Reading the interface of a minibinder against a YhcH/YjgK/YiaL family protein

The starting design is a 65-residue minibinder with three strands and two helices, and it has no well-defined place to sit on its target, a YhcH/YjgK/YiaL family protein from Paenibacillaceae. Every structure and outcome here reflects how a computational model sees the interface, and none comes from an experiment.

Target sequence: MIVGSISQWETQRQRMHPVLRKAIDYLAQQDMGTLEEGVYPVWGGELSARVMRYETKLKSEQPAEKHERYLDIHYVIEGEEIIGWKQDDGLNEPTQPYDAVNDFALYGDLQGERMMTLKPGMYMVLFPDDIHRPGLTESAVSKVRKVVMKVHVGLF

Starting binder sequence: RSYSYRDRLKEIQILIDDPDEENARKKAEKKLKKKGLRIKKIEKDPEPLNAALGGFFVVTAEPVR

Computed backbone of the complex, before any changes:
Amino acid sequence: MIVGSISQWETQRQRMHPVLRKAIDYLAQQDMGTLEEGVYPVWGGELSARVMRYETKLKSEQPAEKHERYLDIHYVIEGEEIIGWKQDDGLNEPTQPYDAVNDFALYGDLQGERMMTLKPGMYMVLFPDDIHRPGLTESAVSKVRKVVMKVHVGLF
Amino acid sequence: RSYSYRDRLKEIQILIDDPDEENARKKAEKKLKKKGLRIKKIEKDPEPLNAALGGFFVVTAEPVR
């Protein structure tokens, strides 16, 4: 898992794997004020961006998830979102086993889950071994506009 | 190269935040009309984040003939 801010991207990009650099360069180049909701191919079928808007939920209302074929990059444009995180140590049982067609498994409660608050301009890279619970609030439901990039593991 | 002709022929995909397909269709039609586009296909978004948040639809749109 990697957490950073687009405001520091010029300094940090030289240290990133070229695939992650390409993905986060895309985020840095967008006019986020005019970027419409939708699904955008960025590099073939293996690197895409999903621009979406939704309301946050309490942790009890949101499953955690992991992927095997794609990694996620979550980037907050507007609003604020908490993402729960737990590195997969093989000790957590999924509530829904891995779905190879849709590339996910779901999890309920996670012992030792850590919460990360993402504010506008922050990004979070979630590798296949990063179990994550996106879309959270600890208090009032709030609106978030974000990008979720999907990066195929075969690009590495 | 001019983008106007190719832009008119481009398919795009948009996301609609509504758990009800018929409501999502109406929202999509309203958004797409301003762009000279019509719905080609509407599908429930299978991404687990979107499903857990109450549902999104992925709407594939094409130019109006």

Each variant is made from the best design so far, called the baseline, and is compared with it. Substitutions are always in the binder.

What happens when P46A replaces a loop proline with alanine? Predicted affinity stays about the same, and the starting design remains the baseline. Alanine allows the backbone more freedom than the proline ring does, but the binder finds no dependable position with either residue.

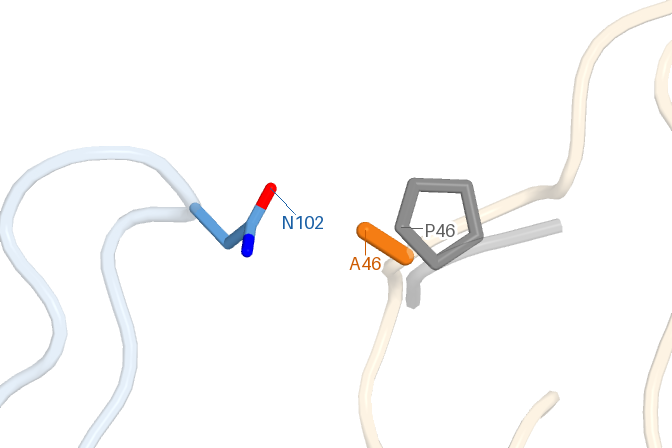
P46A near target Asn102, with the old side chain in gray, the new one in orange and the target in blue. These views use one predicted model apiece and draw its polar contacts as dashes; only those that persist from model to model count as bonds in the text.

How does L15Q, in the first strand, fare? The modelled interaction gets weaker, so Leu15 stays. Glutamine puts a polar amide where a hydrophobic side chain was. Neither design docks convincingly, so the decline cannot be traced to a particular contact.

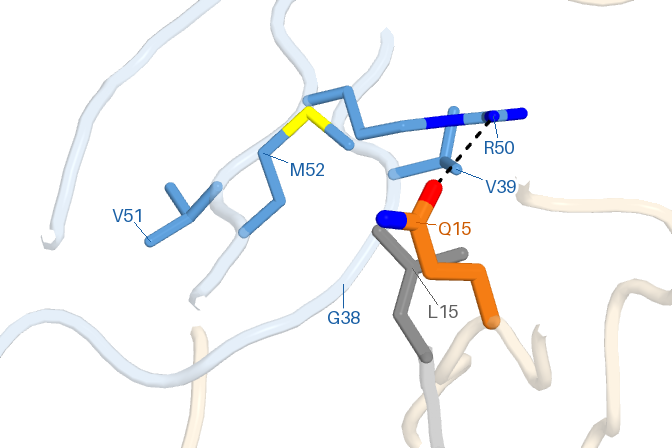
L15Q with target Gly38, Val39, Arg50, Val51 and Met52.

What does E47Y do to the loop before the second helix? It is predicted to be tolerated, with no gain, and is not kept. Trading a negative charge for an aromatic ring leaves the binder's placement as uncertain as before.

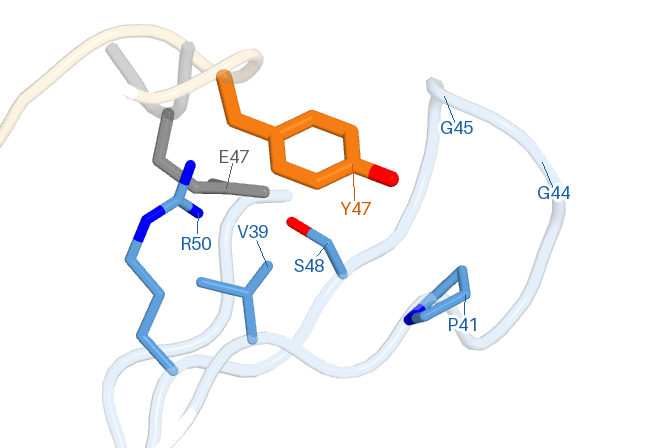
E47Y with target Val39, Pro41, Ser48 and Arg50 among the residues drawn, and the old binder superimposed on the new pose.

What about P48A, at the start of that helix? Predicted affinity is lower, and the proline is retained. Proline often suits the first turn of a helix, so alanine may give up useful rigidity, though there is no reliable interface against which to check this.

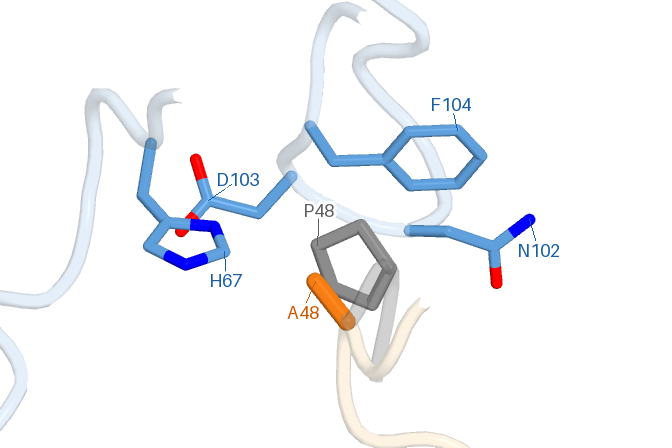
P48A with target His67, Asn102, Asp103 and Phe104, the old binder overlaid on the new pose.

How does the combination L15I/D45S/P48A behave? The modelled interaction is weaker, and all three substitutions are dropped. The variant reshapes a strand side chain, removes a loop charge and again takes away the helix proline, still without docking clearly. P48A is unfavorable alone and may account for the decline, but the effects of the other two cannot be separated.

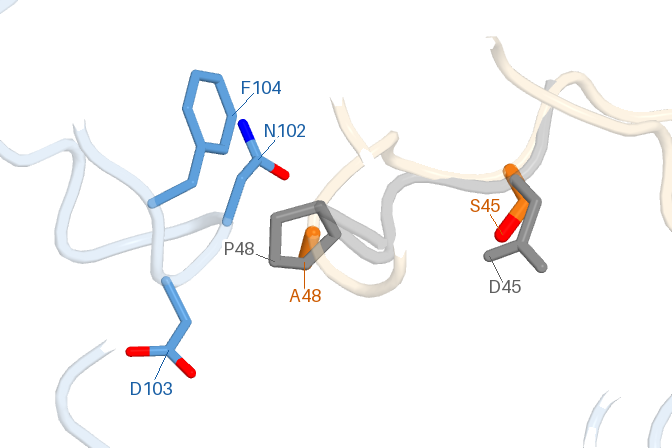
P48A and D45S with target Asn102, Asp103 and Phe104, the old binder overlaid on the new pose.

What follows from I14Q, which puts an amide in the first strand? Predicted affinity is essentially unchanged, and the baseline stands. The binder's position remains unresolved, but the contrast with L15Q suggests that position 14 is less sensitive to polarity than its neighbor. Adjacent side chains in a strand point to opposite faces and often have different jobs.

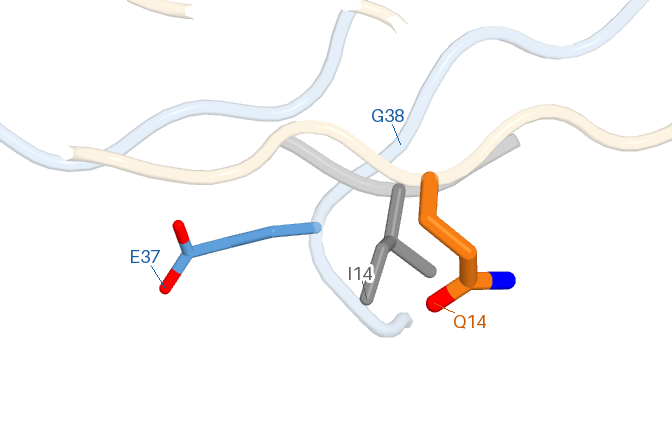
I14Q beside target Glu37 and Gly38.

How does the same strand respond to L15H? Predicted affinity decreases, so leucine is kept. Histidine offers bulk in the form of a flat, polar ring. With no trustworthy contacts to read, the result only hints that bulk alone does not replace leucine.

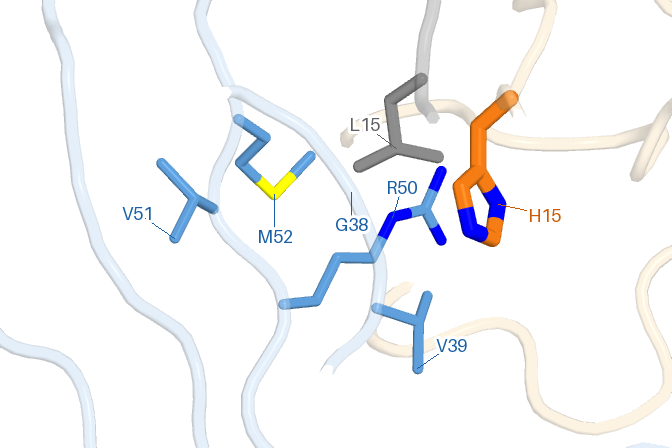
L15H with target Gly38, Val39, Arg50, Val51 and Met52.

What is the effect of L53P, in the second helix? The modelled interaction is about as strong as before, and Leu53 stays. Proline usually disturbs a helix beyond its first turn, but neither design has a settled binding position, so there may be little to lose.

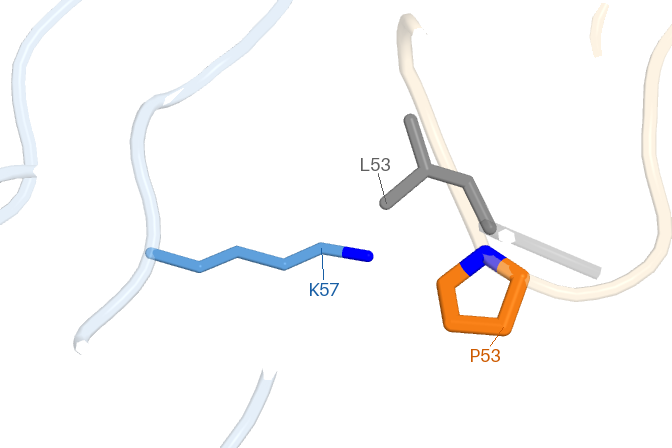
L53P near target Lys57, with the old binder superimposed on the new pose.

What if L15K puts a positive charge in the first strand? This is predicted to be damaging and is not adopted. The docking is again uncertain. Glutamine, histidine and lysine all fall short of leucine here, which suggests a preference for a hydrophobic side chain.

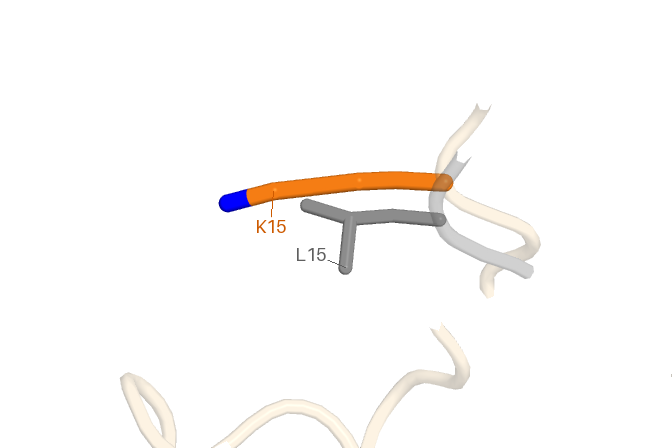
L15K with the old binder overlaid on the new pose and no target residue near enough to draw.

What does D17H do, two residues along the same strand? Predicted affinity increases greatly, and this variant becomes the baseline. The binder now takes a defined position, although His17 itself makes no consistent contact with the target. Its contacts therefore do not explain the gain; one possibility is that the aspartate's negative charge opposes this way of docking.

The rest of the interface can now be read. Binder Leu15 rests against target Val39, a hydrophobic pairing that fits the earlier losses at position 15. In the binder's second helix, Pro48 lies against target Glu65, Phe104 and Leu106, and Leu53 against target Tyr54 and Lys57. Just before that helix, binder Glu47 forms a salt bridge with target Arg50.

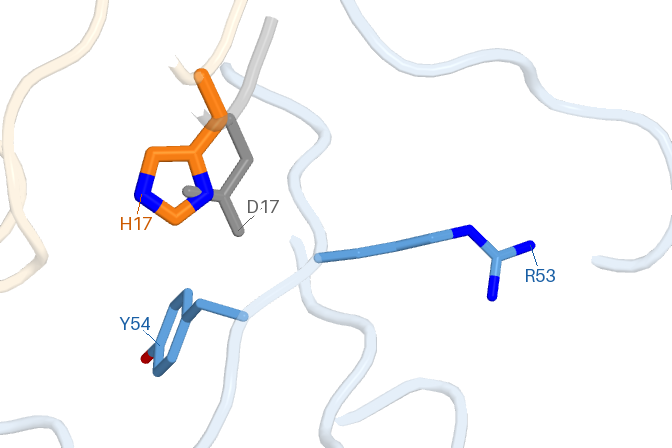
D17H with target Arg53 and Tyr54.

How does A52K/F56L/V58L, spanning the second helix and third strand, compare? Predicted affinity holds roughly level, so the baseline is unchanged. Binder Lys52 still leans on target Pro63 but lacks the backbone hydrogen bond that Ala52 makes to target Lys57. Binder Leu56 gives up the phenylalanine's glancing contact with target Met52 and Arg53, while Leu58 settles against target Val39, which valine only grazes.

Elsewhere, binder His17 gains a hydrogen bond to target Glu37. Binder Leu15 and Leu53 lose their packing against target Val39 and Tyr54, respectively, and binder Leu49 loses a backbone hydrogen bond to target Glu65. These gains and losses may simply offset each other.

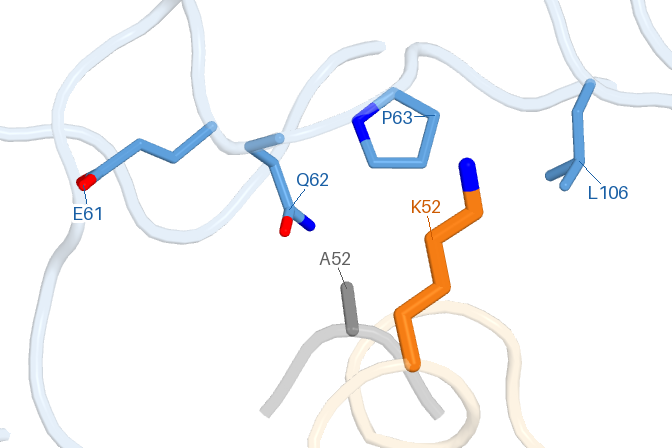
A52K with target Glu61, Gln62, Pro63 and Leu106.

What does L53P do in the baseline that carries His17? The modelled interface deteriorates sharply, and the variant is discarded. Binder Leu53 lies against target Tyr54 and Lys57, whereas with proline the whole binder loses its defined position. Proline lacks the backbone amide hydrogen used in helical hydrogen bonds, so it probably distorts this contact helix. A substitution that looks harmless in an undocked design can be costly once there is an interface.

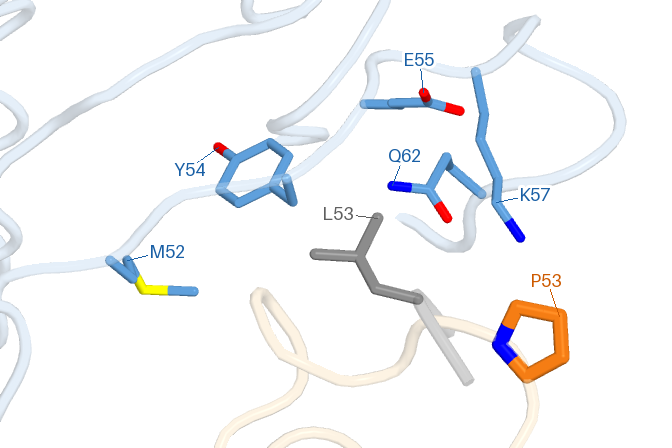
L53P with target Met52, Tyr54, Glu55, Lys57 and Gln62, the variant superimposed on the earlier design's pose.

How does F56E, in the third strand, turn out? Predicted affinity is far lower, and Phe56 stays. The binder's ring only brushes target Met52 and Arg53, yet with glutamate no reliable docking remains. Such light contact hardly explains so large a loss. The added negative charge may be unwelcome here, or a hydrophobic residue may be needed to support the binder's own fold.

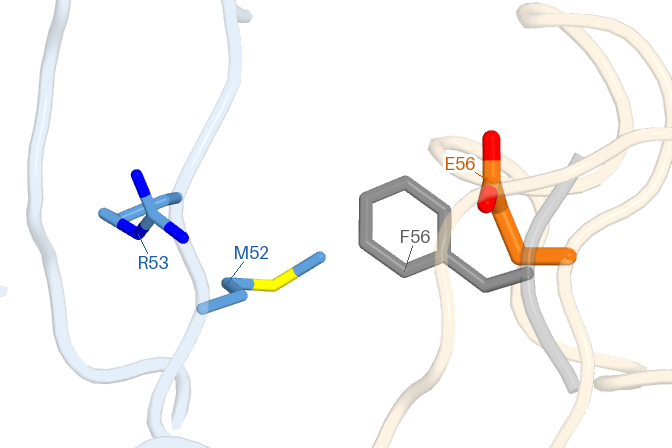
F56E beside target Met52 and Arg53.

What comes of P48R, at the head of the second helix? The modelled interaction gets much weaker, so the baseline holds. Binder Pro48 fits against target Glu65, Phe104 and Leu106, while the arginine variant has no clear placement. Arginine could in principle pair with that glutamate, but this result and P48A together suggest that the site favors proline's compact, rigid ring.

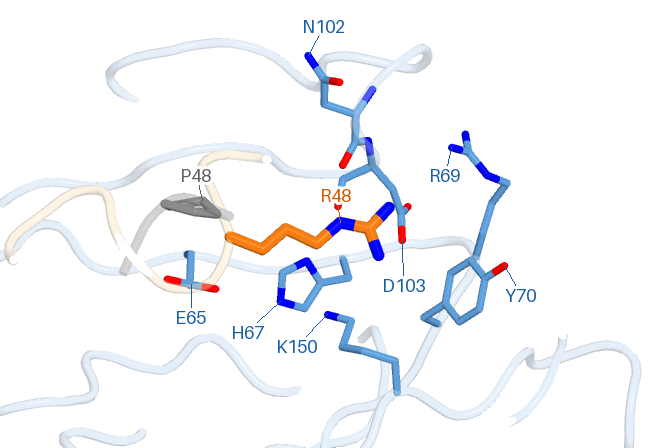
P48R with target Glu65, His67, Arg69, Tyr70 and Lys150 among the residues drawn, the variant overlaid on the earlier design's pose.

What about L53T, farther along the helix? Predicted affinity decreases, and the substitution is left behind. Binder Thr53 keeps the contact with target Tyr54 but not with Lys57. Binder Glu47 also loses its salt bridge to target Arg50, although binder Val58 gains packing against target Val39. Threonine branches close to the backbone and is a poor helix former, so it may cause a milder version of the disturbance inferred for proline.

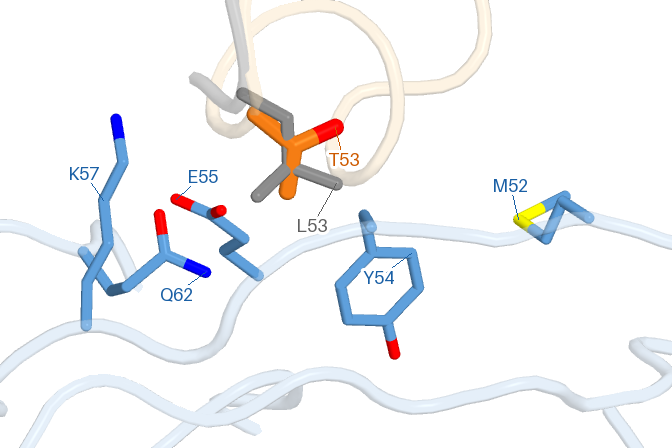
L53T with target Met52, Tyr54, Glu55, Lys57 and Gln62.

How does the same helix take A51M? The substitution is predicted to be advantageous, and Met51 joins His17 in the baseline. Neither alanine nor methionine makes a lasting target contact here, though binder Val58 now packs against target Val39. The benefit seems indirect, perhaps arising from how the helix sits against the rest of the binder.

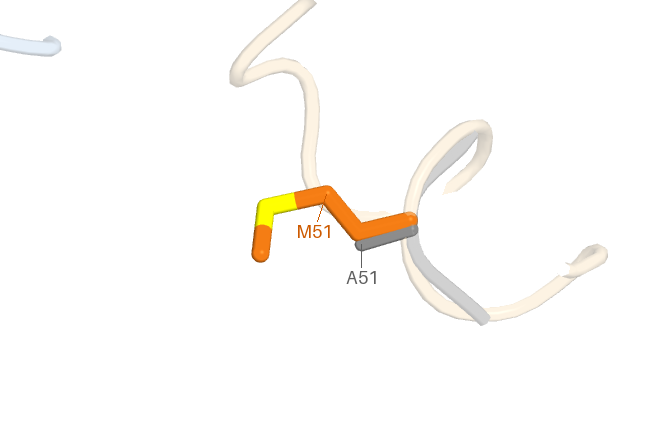
A51M, with no target residue close enough to be shown.

What results from N50A/L53A/T60E, which changes the second helix and third strand? The modelled interface improves, and all three substitutions are carried forward. Binder Ala50 grazes target Met52 just as asparagine does. Binder Ala53 keeps the contact with target Tyr54 and loses that with Lys57, while position 60 has no persistent target contact before or after.

Other changes appear at a distance. In the binder's N-terminal loop, Tyr5 now lies against target Val39 and hydrogen bonds to target Arg50, while Arg6 comes close to that same arginine, a potentially repulsive pairing. Binder Leu49 loses its backbone hydrogen bond to target Glu65, and binder Ala52 and Val58 lose their packing against target Pro63 and Val39, respectively. No single substitution can be credited. Still, alanine favors helices where threonine and proline do not, so helix preference may matter more than size at position 53.

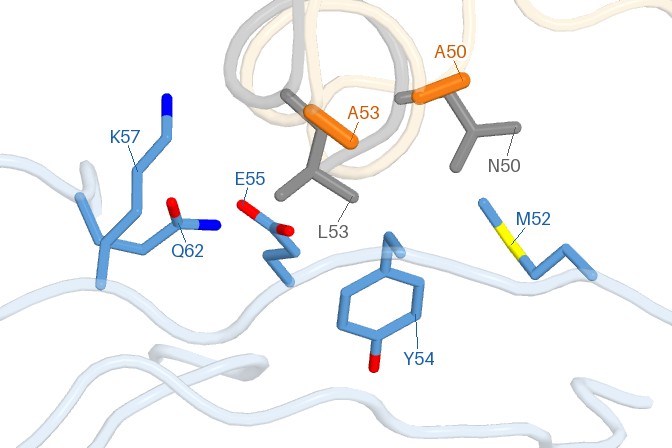
L53A and N50A with target Met52, Tyr54, Glu55, Lys57 and Gln62.

What happens when F56M replaces the third-strand ring with a flexible side chain? Predicted affinity is higher, and Met56 enters the baseline. In the preceding design binder Phe56 packs against target Met52, whereas methionine only skims target Met52 and Glu37. Binder Leu9 gains a hydrogen bond between its backbone and that of target Gly45, and binder His17 gains one to target Glu37. Binder Leu49 and Ala53 lose their packing against target Pro134 and Tyr54, respectively.

Methionine may let the binder settle into these new hydrogen bonds while keeping position 56 nonpolar. That reading also fits leucine being tolerated in a combination and glutamate being very costly.

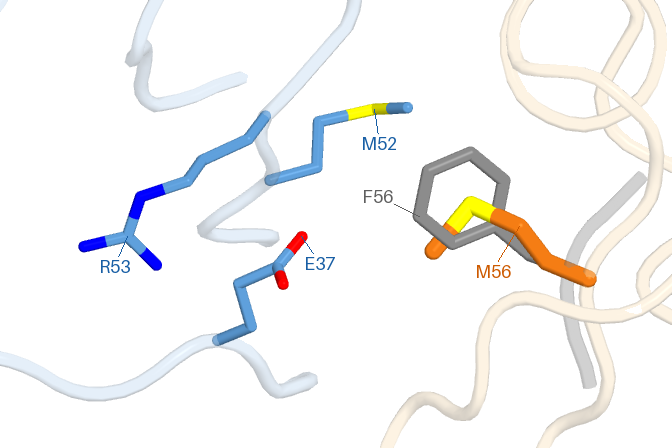
F56M with target Glu37, Met52 and Arg53.

How does H17R, in the first strand, compare? The modelled interaction gets weaker, so His17 stays. Binder His17 hydrogen bonds to target Glu37. Arginine makes a salt bridge with that glutamate, hydrogen bonds to the backbone of target Arg53 and lies against that residue too. These richer contacts do not explain the loss. The cost of ordering a long side chain, or of placing it beside another positive charge, may outweigh them.

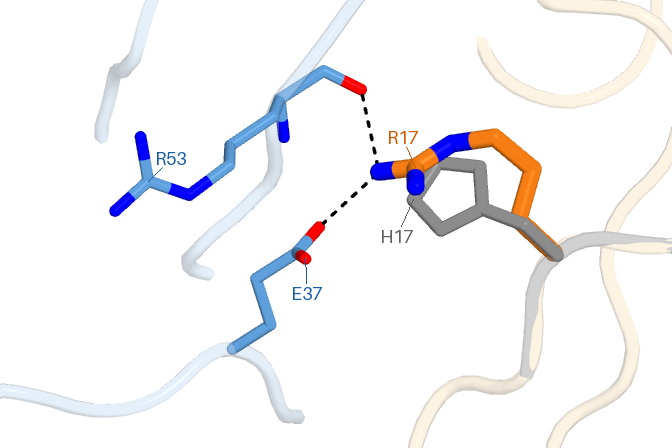
H17R with target Glu37 and Arg53.

The best design overall is therefore D17H/N50A/A51M/L53A/F56M/T60E. Its predicted affinity is far higher than that of the starting design, and its interface is modelled with confidence.

Final binder sequence: RSYSYRDRLKEIQILIHDPDEENARKKAEKKLKKKGLRIKKIEKDPEPLAMAAGGMFVVEAEPVR

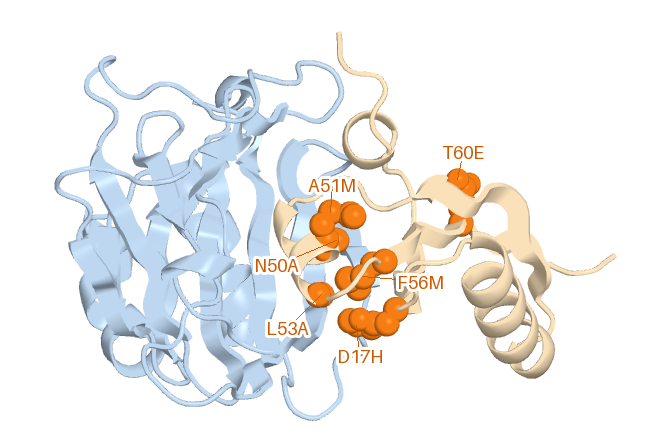
The whole final complex, with the target in pale blue, the binder in pale orange and the side chains that differ from the start as orange spheres.

What, then, does this target want from a binder? The predictions favor nonpolar cover for the target strand running from Gly38 to Pro41, supplied by binder Tyr5, Leu9, Ile12 and Leu15. Backbone hydrogen bonds from binder Gln13 to target Val39 and from binder Leu9 to target Gly45 accompany that packing. On the binder's second helix, Pro48 meets target Glu65, Phe104 and Leu106, Leu49 meets target Met52 and Tyr54, and Ala52 makes a backbone hydrogen bond to target Lys57.

Complementary charges surround these patches. Binder Asp7, Asp45 and Glu47 pair with target Arg69, Arg50 and Lys150, respectively, and binder Lys35 pairs with target Glu36. The match is imperfect, since binder Arg6 lies near target Arg50 and Lys150, and binder Glu47 near target Glu65. No variant isolates the value of these charges in a docked design.

The clearest predicted preferences are for leucine at binder position 15, histidine at 17, proline at 48 and a helix-friendly residue at 53, with methionine favored at 51 and 56 despite little or no direct contact. The predictions argue against polar or charged residues at 15, aspartate or arginine at 17, replacing Pro48, proline or threonine at 53, and glutamate at 56.